The binder covers a patch of a DUF1697 domain-containing protein from Bacteroidota where loops meet the surrounding strands and helices. This surface offers backbone groups for hydrogen bonding, a few nonpolar side chains and charges of both signs.

Target sequence: MTTYISILRGINVSGHRMIKMEALKKICTDLNFTNVQTYIQSGNIIFQSKMTDSKKISETITKNIAKVFDFDVPVITLTQTELETVINSNPFLNDKSKNPAFLHVTFLSDKPVKQNIEQLRHVDLKNDNFEIVDKAIYLYCPDSYSKSKLTNSLLETKLKVTATTRNWKTTNELFKMTTKL

Starting minibinder, 71 residues: MSEKLIKQLILIAEEIFLLFKNKKKKELKEKLKEYKKQGYKAKDIKKFIEKQFGDKINIADVNEFIEKFWQ

Predicted structure:
């Protein structure tokens, strides 16, 4: 029995791609996931399962959402241990001058290839910065994420992987919730 | 940025946030078009939503919605 976090891309945005949290929980319980919890309406799901393959979990959730709602939702799934590693590996926290309010994590479906990472480094980011560690991108956006070029769309285009971003506070709250199961 | 514009953006961000929360998609689209016509910039509206409400929403997904309908 492993504790997982699944992070959905692009649901429940003002009547667009609407999934009620109760319906999402029902999909999860029908898949024999247990202790299913959601955090805010943006598609953060915490659960336990005997399944051992995070990519297969993501594909299964995506397939069942498509069956019930007739639209495709990309899903990224981590174990509790993988999320703990993400939280403990944020390189911007080595610099105490970095305000955590400006930190974000972009979760990736796969580890991007080095050639694509190099192309991303050519984008003029002004004062924004990023660091890629395995399947996570740590973002530092001191003017705001909303003014940054480091969007899901840019990262997906440059890195050729699925990307979904959460702020640092949400990322830590998701981990805290996994520890309370 | 002028103090007047800051006060206006604070109010606009709250209105847009409430329209997101209340699932008023049609009204939200109309308001975004109206603010664009009045000369507001999408980046400023998004920044003020993030600043005031970023812990209550997924700002990345909200920003994508705003950009889609800002055109």
């Amino acid at each position: 029995m492993t504790t997982y976090i699944s992070i959905l891309r692009g649901i429940n945005v003002s009547g667009h791609r609407m999934i009620k949290m109760e319906a999402l929980k029902k999909i999860c319980t029908d898949l024999n996931f247990t202790n299913v919890q959601t955090y805010i309406q943006s598609g953060n799901i915490i659960f336990q399962s005997k399944m051992t393959d995070s990519k297969k979990i993501s594909e299964t959730i995506t397939k069942n959402i498509a069956k019930v709602f007739d639209f495709d939702v990309p899903v990224i799934t981590l174990t509790q241990t993988e999320l703990e590693t993400v939280i403990n590996s944020n390189p911007f926290l080595n610099d105490k001058s970095k305000n955590p309010a400006f930190l974000h994590v972009t979760f990736l479906s796969d580890k991007p290839v080095k050639q694509n990472i190099e192309q991303l480094r050519h984008v003029d980011l002004k004062n924004d910065n990023f660091e890629i560690v395995d399947k996570a991108i740590y973002l530092y956006c001191p003017d705001s994420y909303s003014k940054s070029k480091l969007t899901n769309s840019l990262l997906e285009t440059k890195l050729k992987v699925t990307a979904t971003t959460r702020n640092w506070k949400t990322t830590n709250e998701l981990f805290k919730m996994t520890t309370k199961l | 940025m002028s103090e007047k514009l800051i006060k206006q953006l604070i109010l606009i961000a709250e209105e847009i946030f409430l329209l997101f929360k209340n699932k008023k998609k049609k009204e939200l689209k109309e308001k975004l078009k109206e603010y664009k016509k009045q000369g507001y910039k999408a980046k400023d509206i998004k920044k003020f939503i993030e600043k005031q409400f970023g812990d209550k929403i997924n700002i990345a997904d909200v920003n994508e919605f705003i950009e889609k309908f800002w055109q």

The binder's third and fourth helices make most of the contacts, reaching the target's Gly10–Gly15 loop and Asp143–Lys147 stretch. All structures and binding effects here are computed rather than measured, and may be mistaken. Each mutant is made from, and compared with, the best design so far, called the template.

## Mutant 1: F65T

Binder Phe65, in helix 4, rests against target Val13 and Ser14. In the computational model, does F65T tighten or loosen the complex?

Prediction: It loosens it greatly. The mutant cannot be placed reliably, suggesting that this particular template depends on the ring to hold the target loop.

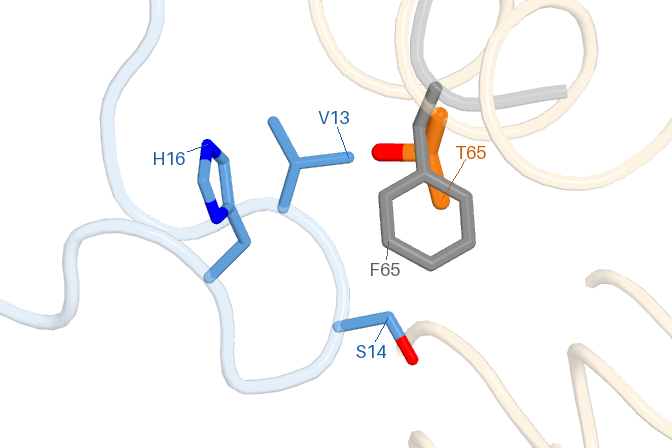
F65T overlaid on the template's pose near Val13, Ser14 and His16, with the old side chain gray, the new one orange and target residues blue. These views use one predicted model apiece and draw its polar contacts as dashes; the text counts only contacts that most of the models share.

## Mutant 2: K47E

In helix 3, binder Lys47 forms a salt bridge with target Asp143 but also lies against Ser144 and the like-charged Lys147. Does K47E bring stronger predicted binding?

Prediction: Yes, and this mutant becomes the template. Glu47 pairs with target Lys147, and turning repulsion into attraction probably outweighs the lost bridge.

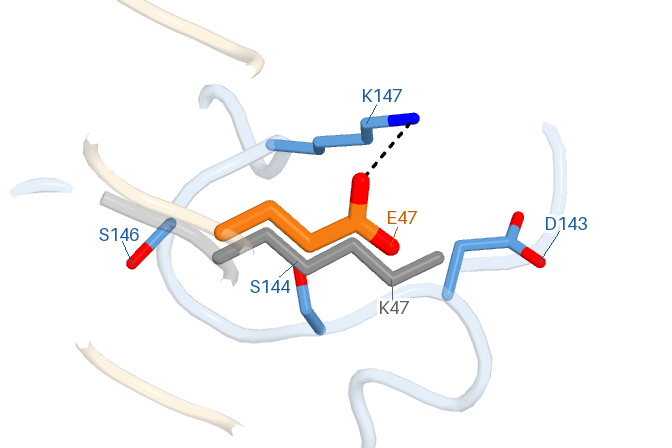
K47E beside target Asp143, Ser144 and Lys147.

## Mutant 3: E64K

Binder Glu64, in helix 4, makes a salt bridge with target Arg9 and a hydrogen bond with Ser153. Does E64K sacrifice modelled binding strength?

Prediction: Yes, a great deal. No dependable pose emerges, plausibly because lysine puts a positive charge beside the arginine.

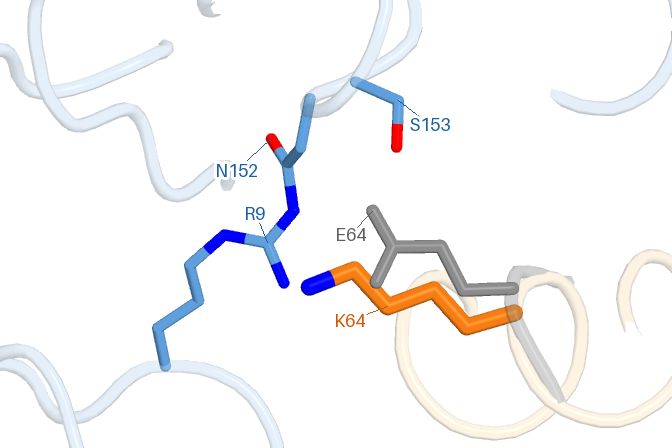
E64K overlaid on the template's pose near target Arg9, Asn152 and Ser153.

## Mutant 4: F20L

From helix 1, binder Phe20 touches target Val13 and Ser14. Does F20L leave predicted binding intact?

Prediction: Yes, and improves it, so the swap is kept. Leu20 touches only Ser14, while binder Glu64 shifts its hydrogen bond from target Ser153 to Asn152. These contacts do not clearly explain the gain.

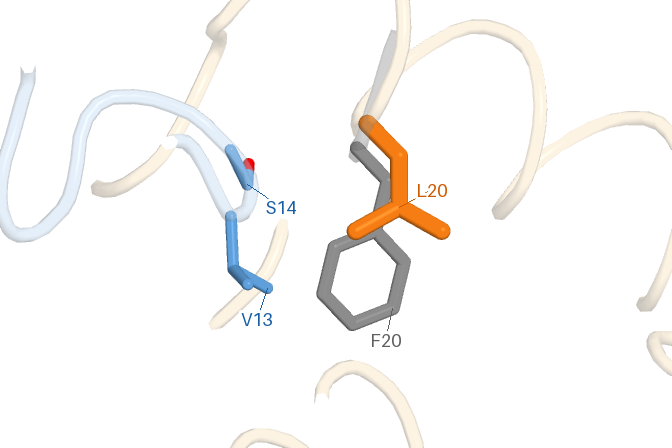
F20L beside target Val13 and Ser14.

## Mutant 5: N58E

Binder Asn58, in the loop before helix 4, leans on target Ser42. Would N58E help or hurt the modelled interaction?

Prediction: Neither, really, and the template stands. Glu58 adds hydrogen bonds to target Ser42 and Asn44 and a salt bridge to Arg166. The cost of stripping water from these groups may cancel the benefit.

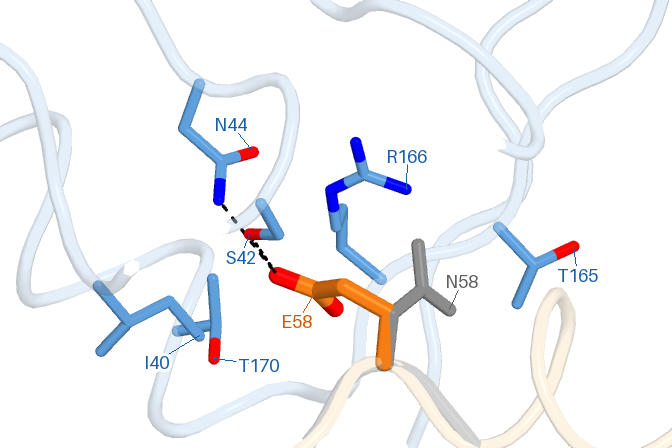
N58E among target Ser42, Asn44 and Arg166.

## Mutant 6: K25L

Binder Lys25, in helix 2, hydrogen-bonds to target His16. Does K25L tighten or loosen the computed complex?

Prediction: Neither; it is about the same, and the swap is dropped. Leu25 loses that bond and only grazes target Ser14, apparently an even trade.

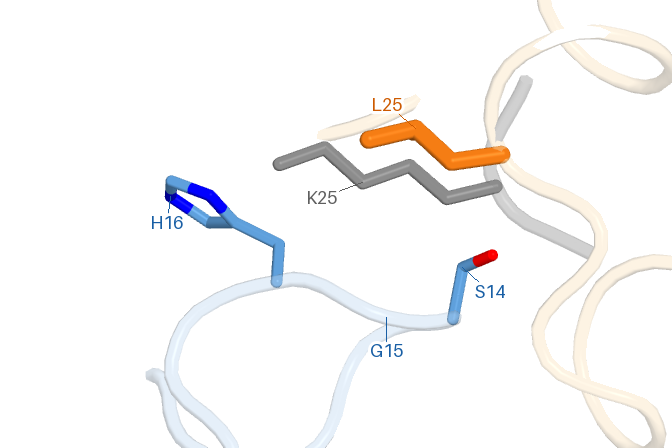
K25L near target Ser14, Gly15 and His16.

## Mutant 7: K25F and K43S

Binder Lys25 still bonds to target His16, while binder Lys43, in helix 3, lies against target Lys147. Do K25F and K43S together bring stronger predicted binding?

Prediction: Yes, and both enter the template. Phe25 spreads across target Asn12 through Gly15 and reaches Met18, while binder Leu20 leaves target Ser14. Ser43 just brushes target Lys147. Broader loop coverage and reduced repulsion could each contribute, but neither swap is tested alone.

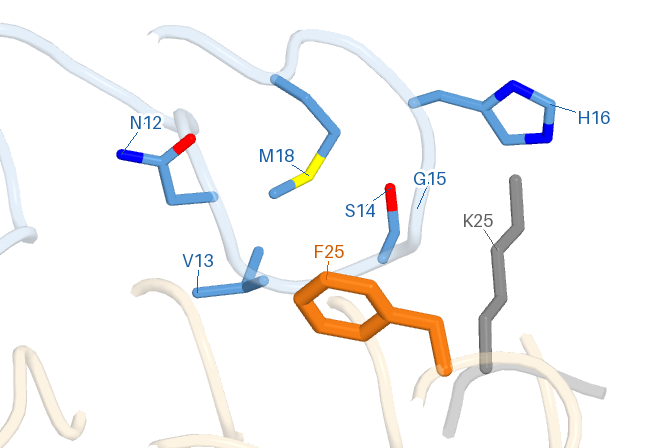
K25F beside target Asn12 through His16 and Met18.

## Mutant 8: I6T

Binder Ile6, in helix 1, makes no lasting contact with the target. Does I6T sacrifice computed binding strength?

Prediction: No, strength is preserved, though the swap is not kept. Thr6 also sits away from the interface, which likely explains the indifference.

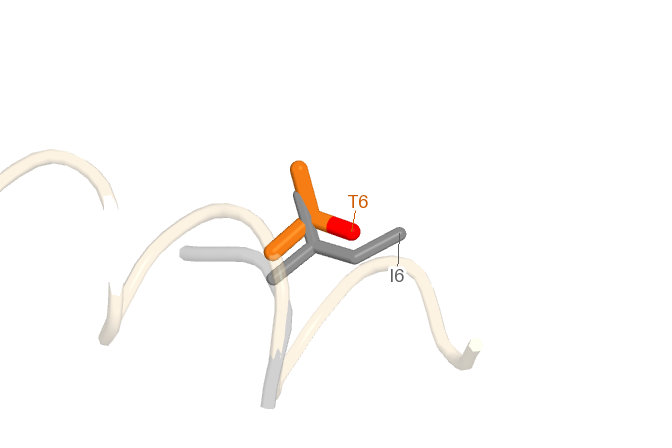
I6T, with no target residue close enough to draw.

## Mutant 9: E50Y

Binder Glu50, in helix 3, hydrogen-bonds to the backbone of target Tyr145 and Ser146 and to the Ser146 side chain. Does E50Y leave predicted binding intact?

Prediction: No, it impairs binding. Tyr50 still touches this stretch and reaches target His104, but bonds instead to the backbone of Ala101. Binder Glu47 also loses its salt bridge. The added bulk seems a poor substitute for the carboxylate's hydrogen bonds.

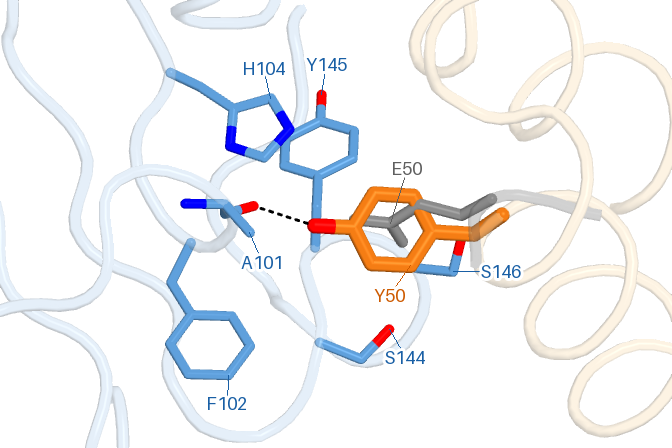
E50Y among target Ala101, His104, Tyr145 and Ser146.

## Mutant 10: F65K

Binder Phe65 still sits against target Val13 and Ser14. Would F65K help or hurt the modelled interaction?

Prediction: Hurt, and badly. The model finds no convincing placement, perhaps because a long, charged side chain suits the nonpolar valine poorly.

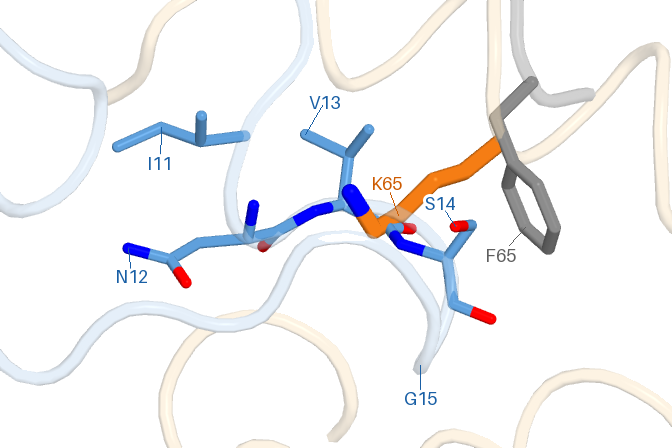
F65K overlaid on the template's pose near target Ile11 through Gly15.

## Mutant 11: F65T

Binder Phe65 now shares target Val13 and Ser14 with binder Phe25. On this template, does F65T tighten or loosen the computed complex?

Prediction: It tightens it, and the swap is carried forward. Thr65 keeps both contacts and adds a hydrogen bond to the Val13 backbone. The same swap fares far worse in mutant 1, so context matters. Phe25 may now supply the packing this loop needs, although other swaps also separate the two templates.

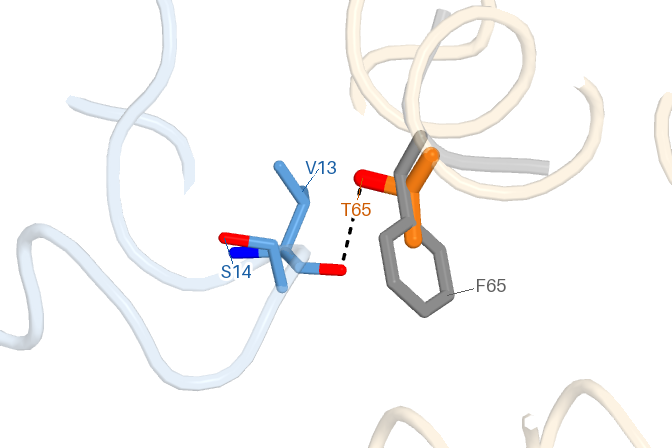
F65T beside target Val13 and Ser14.

## Mutant 12: D61V and V62A

In helix 4, binder Asp61 hydrogen-bonds to the backbone of target Gly10, and both it and binder Val62 touch target Val13. Do D61V and V62A bring stronger predicted binding?

Prediction: No, binding weakens sharply. Val61 touches Val13 but lacks the Gly10 bond, Ala62 falls out of contact, and binder Thr65 moves its bond from target Val13 to Ser14. Either swap, or both, could be responsible.

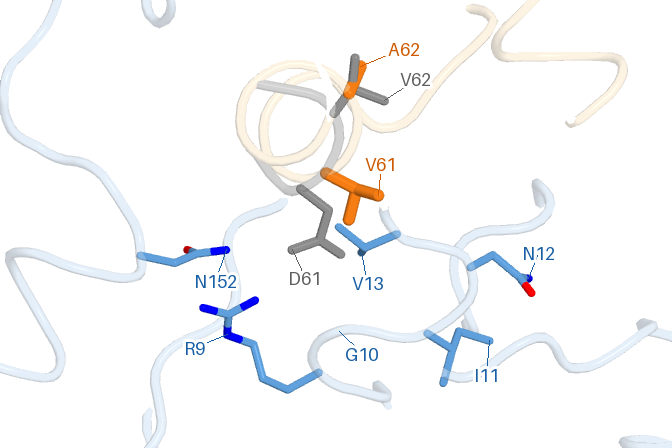
D61V and V62A near target Arg9, Gly10 and Val13.

## Mutant 13: D61N

Here binder Asp61, which meets target Gly10 and Val13, changes alone. Does D61N sacrifice modelled binding strength?

Prediction: Yes, heavily, leaving no trustworthy pose. Asparagine has nearly the same shape, so the site probably needs the negative charge or the carboxylate's ability to accept hydrogen bonds.

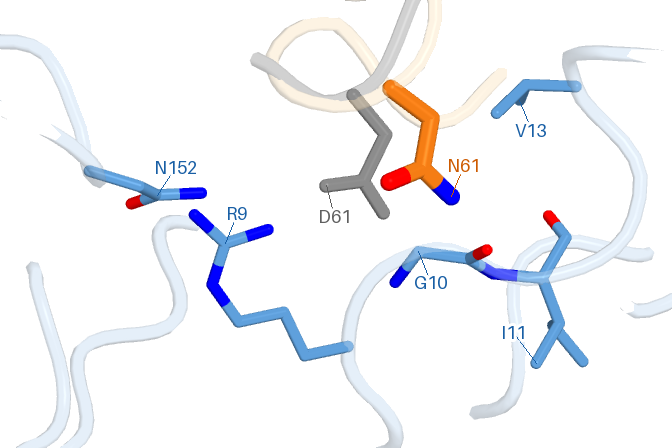
D61N overlaid on the template's pose near target Arg9, Gly10 and Val13.

## Mutant 14: K23L

Binder Lys23, in the loop after helix 1, touches target Met18 and hydrogen-bonds to Gln41. Does K23L leave predicted binding intact?

Prediction: Yes, essentially untouched, and the template stays. Leu23 lies against target Asn12 and Met18, and this packing may offset the lost bond.

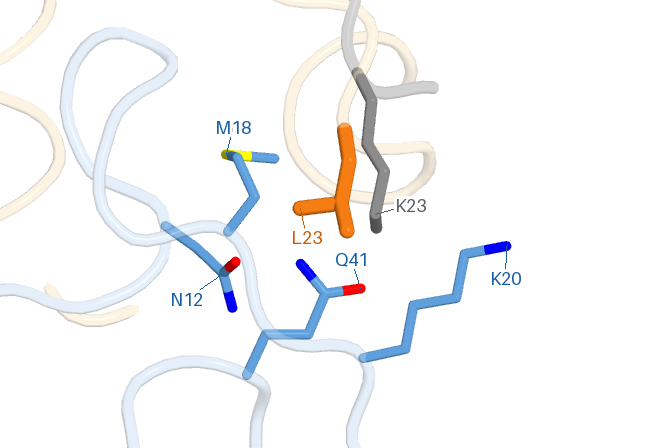
K23L among target Asn12, Met18 and Gln41.

## Mutant 15: N63V

Binder Asn63, in helix 4, hydrogen-bonds to target Ser146. Would N63V help or hurt the computed interaction?

Prediction: Hurt, by a wide margin. Val63 still touches the serine but cannot bond to it. Binder Lys46 also loses its backbone bond to that serine, and binder Asp44 its salt bridge to target Lys147, suggesting that Asn63 supports a wider polar network.

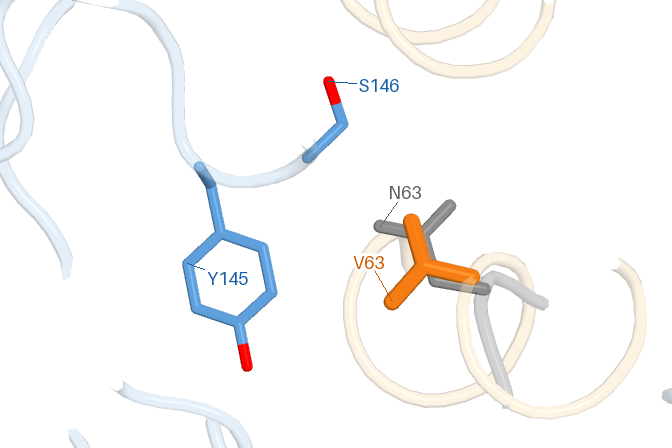
N63V beside target Tyr145 and Ser146.

## What this target wants

The best design is mutant 11, which carries F20L, K25F, K43S, K47E and F65T and is predicted to bind far better than the start.

Final sequence: MSEKLIKQLILIAEEIFLLLKNKKFKELKEKLKEYKKQGYKASDIKEFIEKQFGDKINIADVNETIEKFWQ

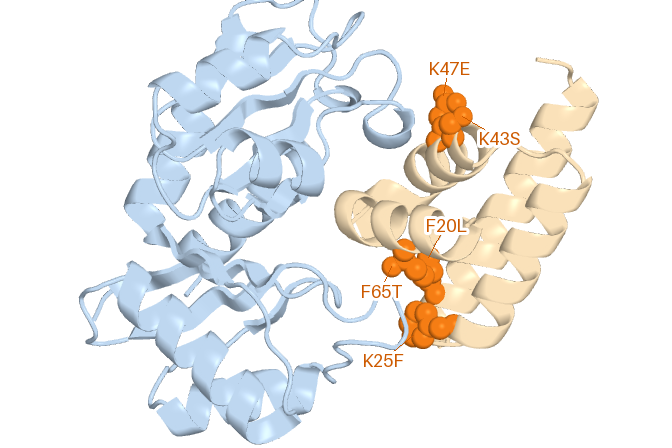
The final complex, with the target pale blue, the binder pale orange and side chains that differ from the start as orange spheres.

Around the target's Gly10–Gly15 loop, the predictions favor carboxylates at binder positions 61 and 64, facing target Gly10 and Arg9. They also favor leucine at 20 and a small hydrogen-bonding threonine at 65, the latter only in the later template, where Phe25 covers the loop.

Along target Tyr145–Lys147, they favor binder Glu50 and Asn63 for hydrogen bonds, and Glu47 joining Asp44 opposite the lysine. Ser43 belongs to the preferred combination but shares its credit with Phe25.

The predictions argue against lysine at binder positions 64 or 65, a neutral replacement for Asp61, and trading the hydrogen bonds at 50 or 63 for bulk or nonpolar contact. The swaps tried at 6, 23 and 58 change little, even where they add contacts.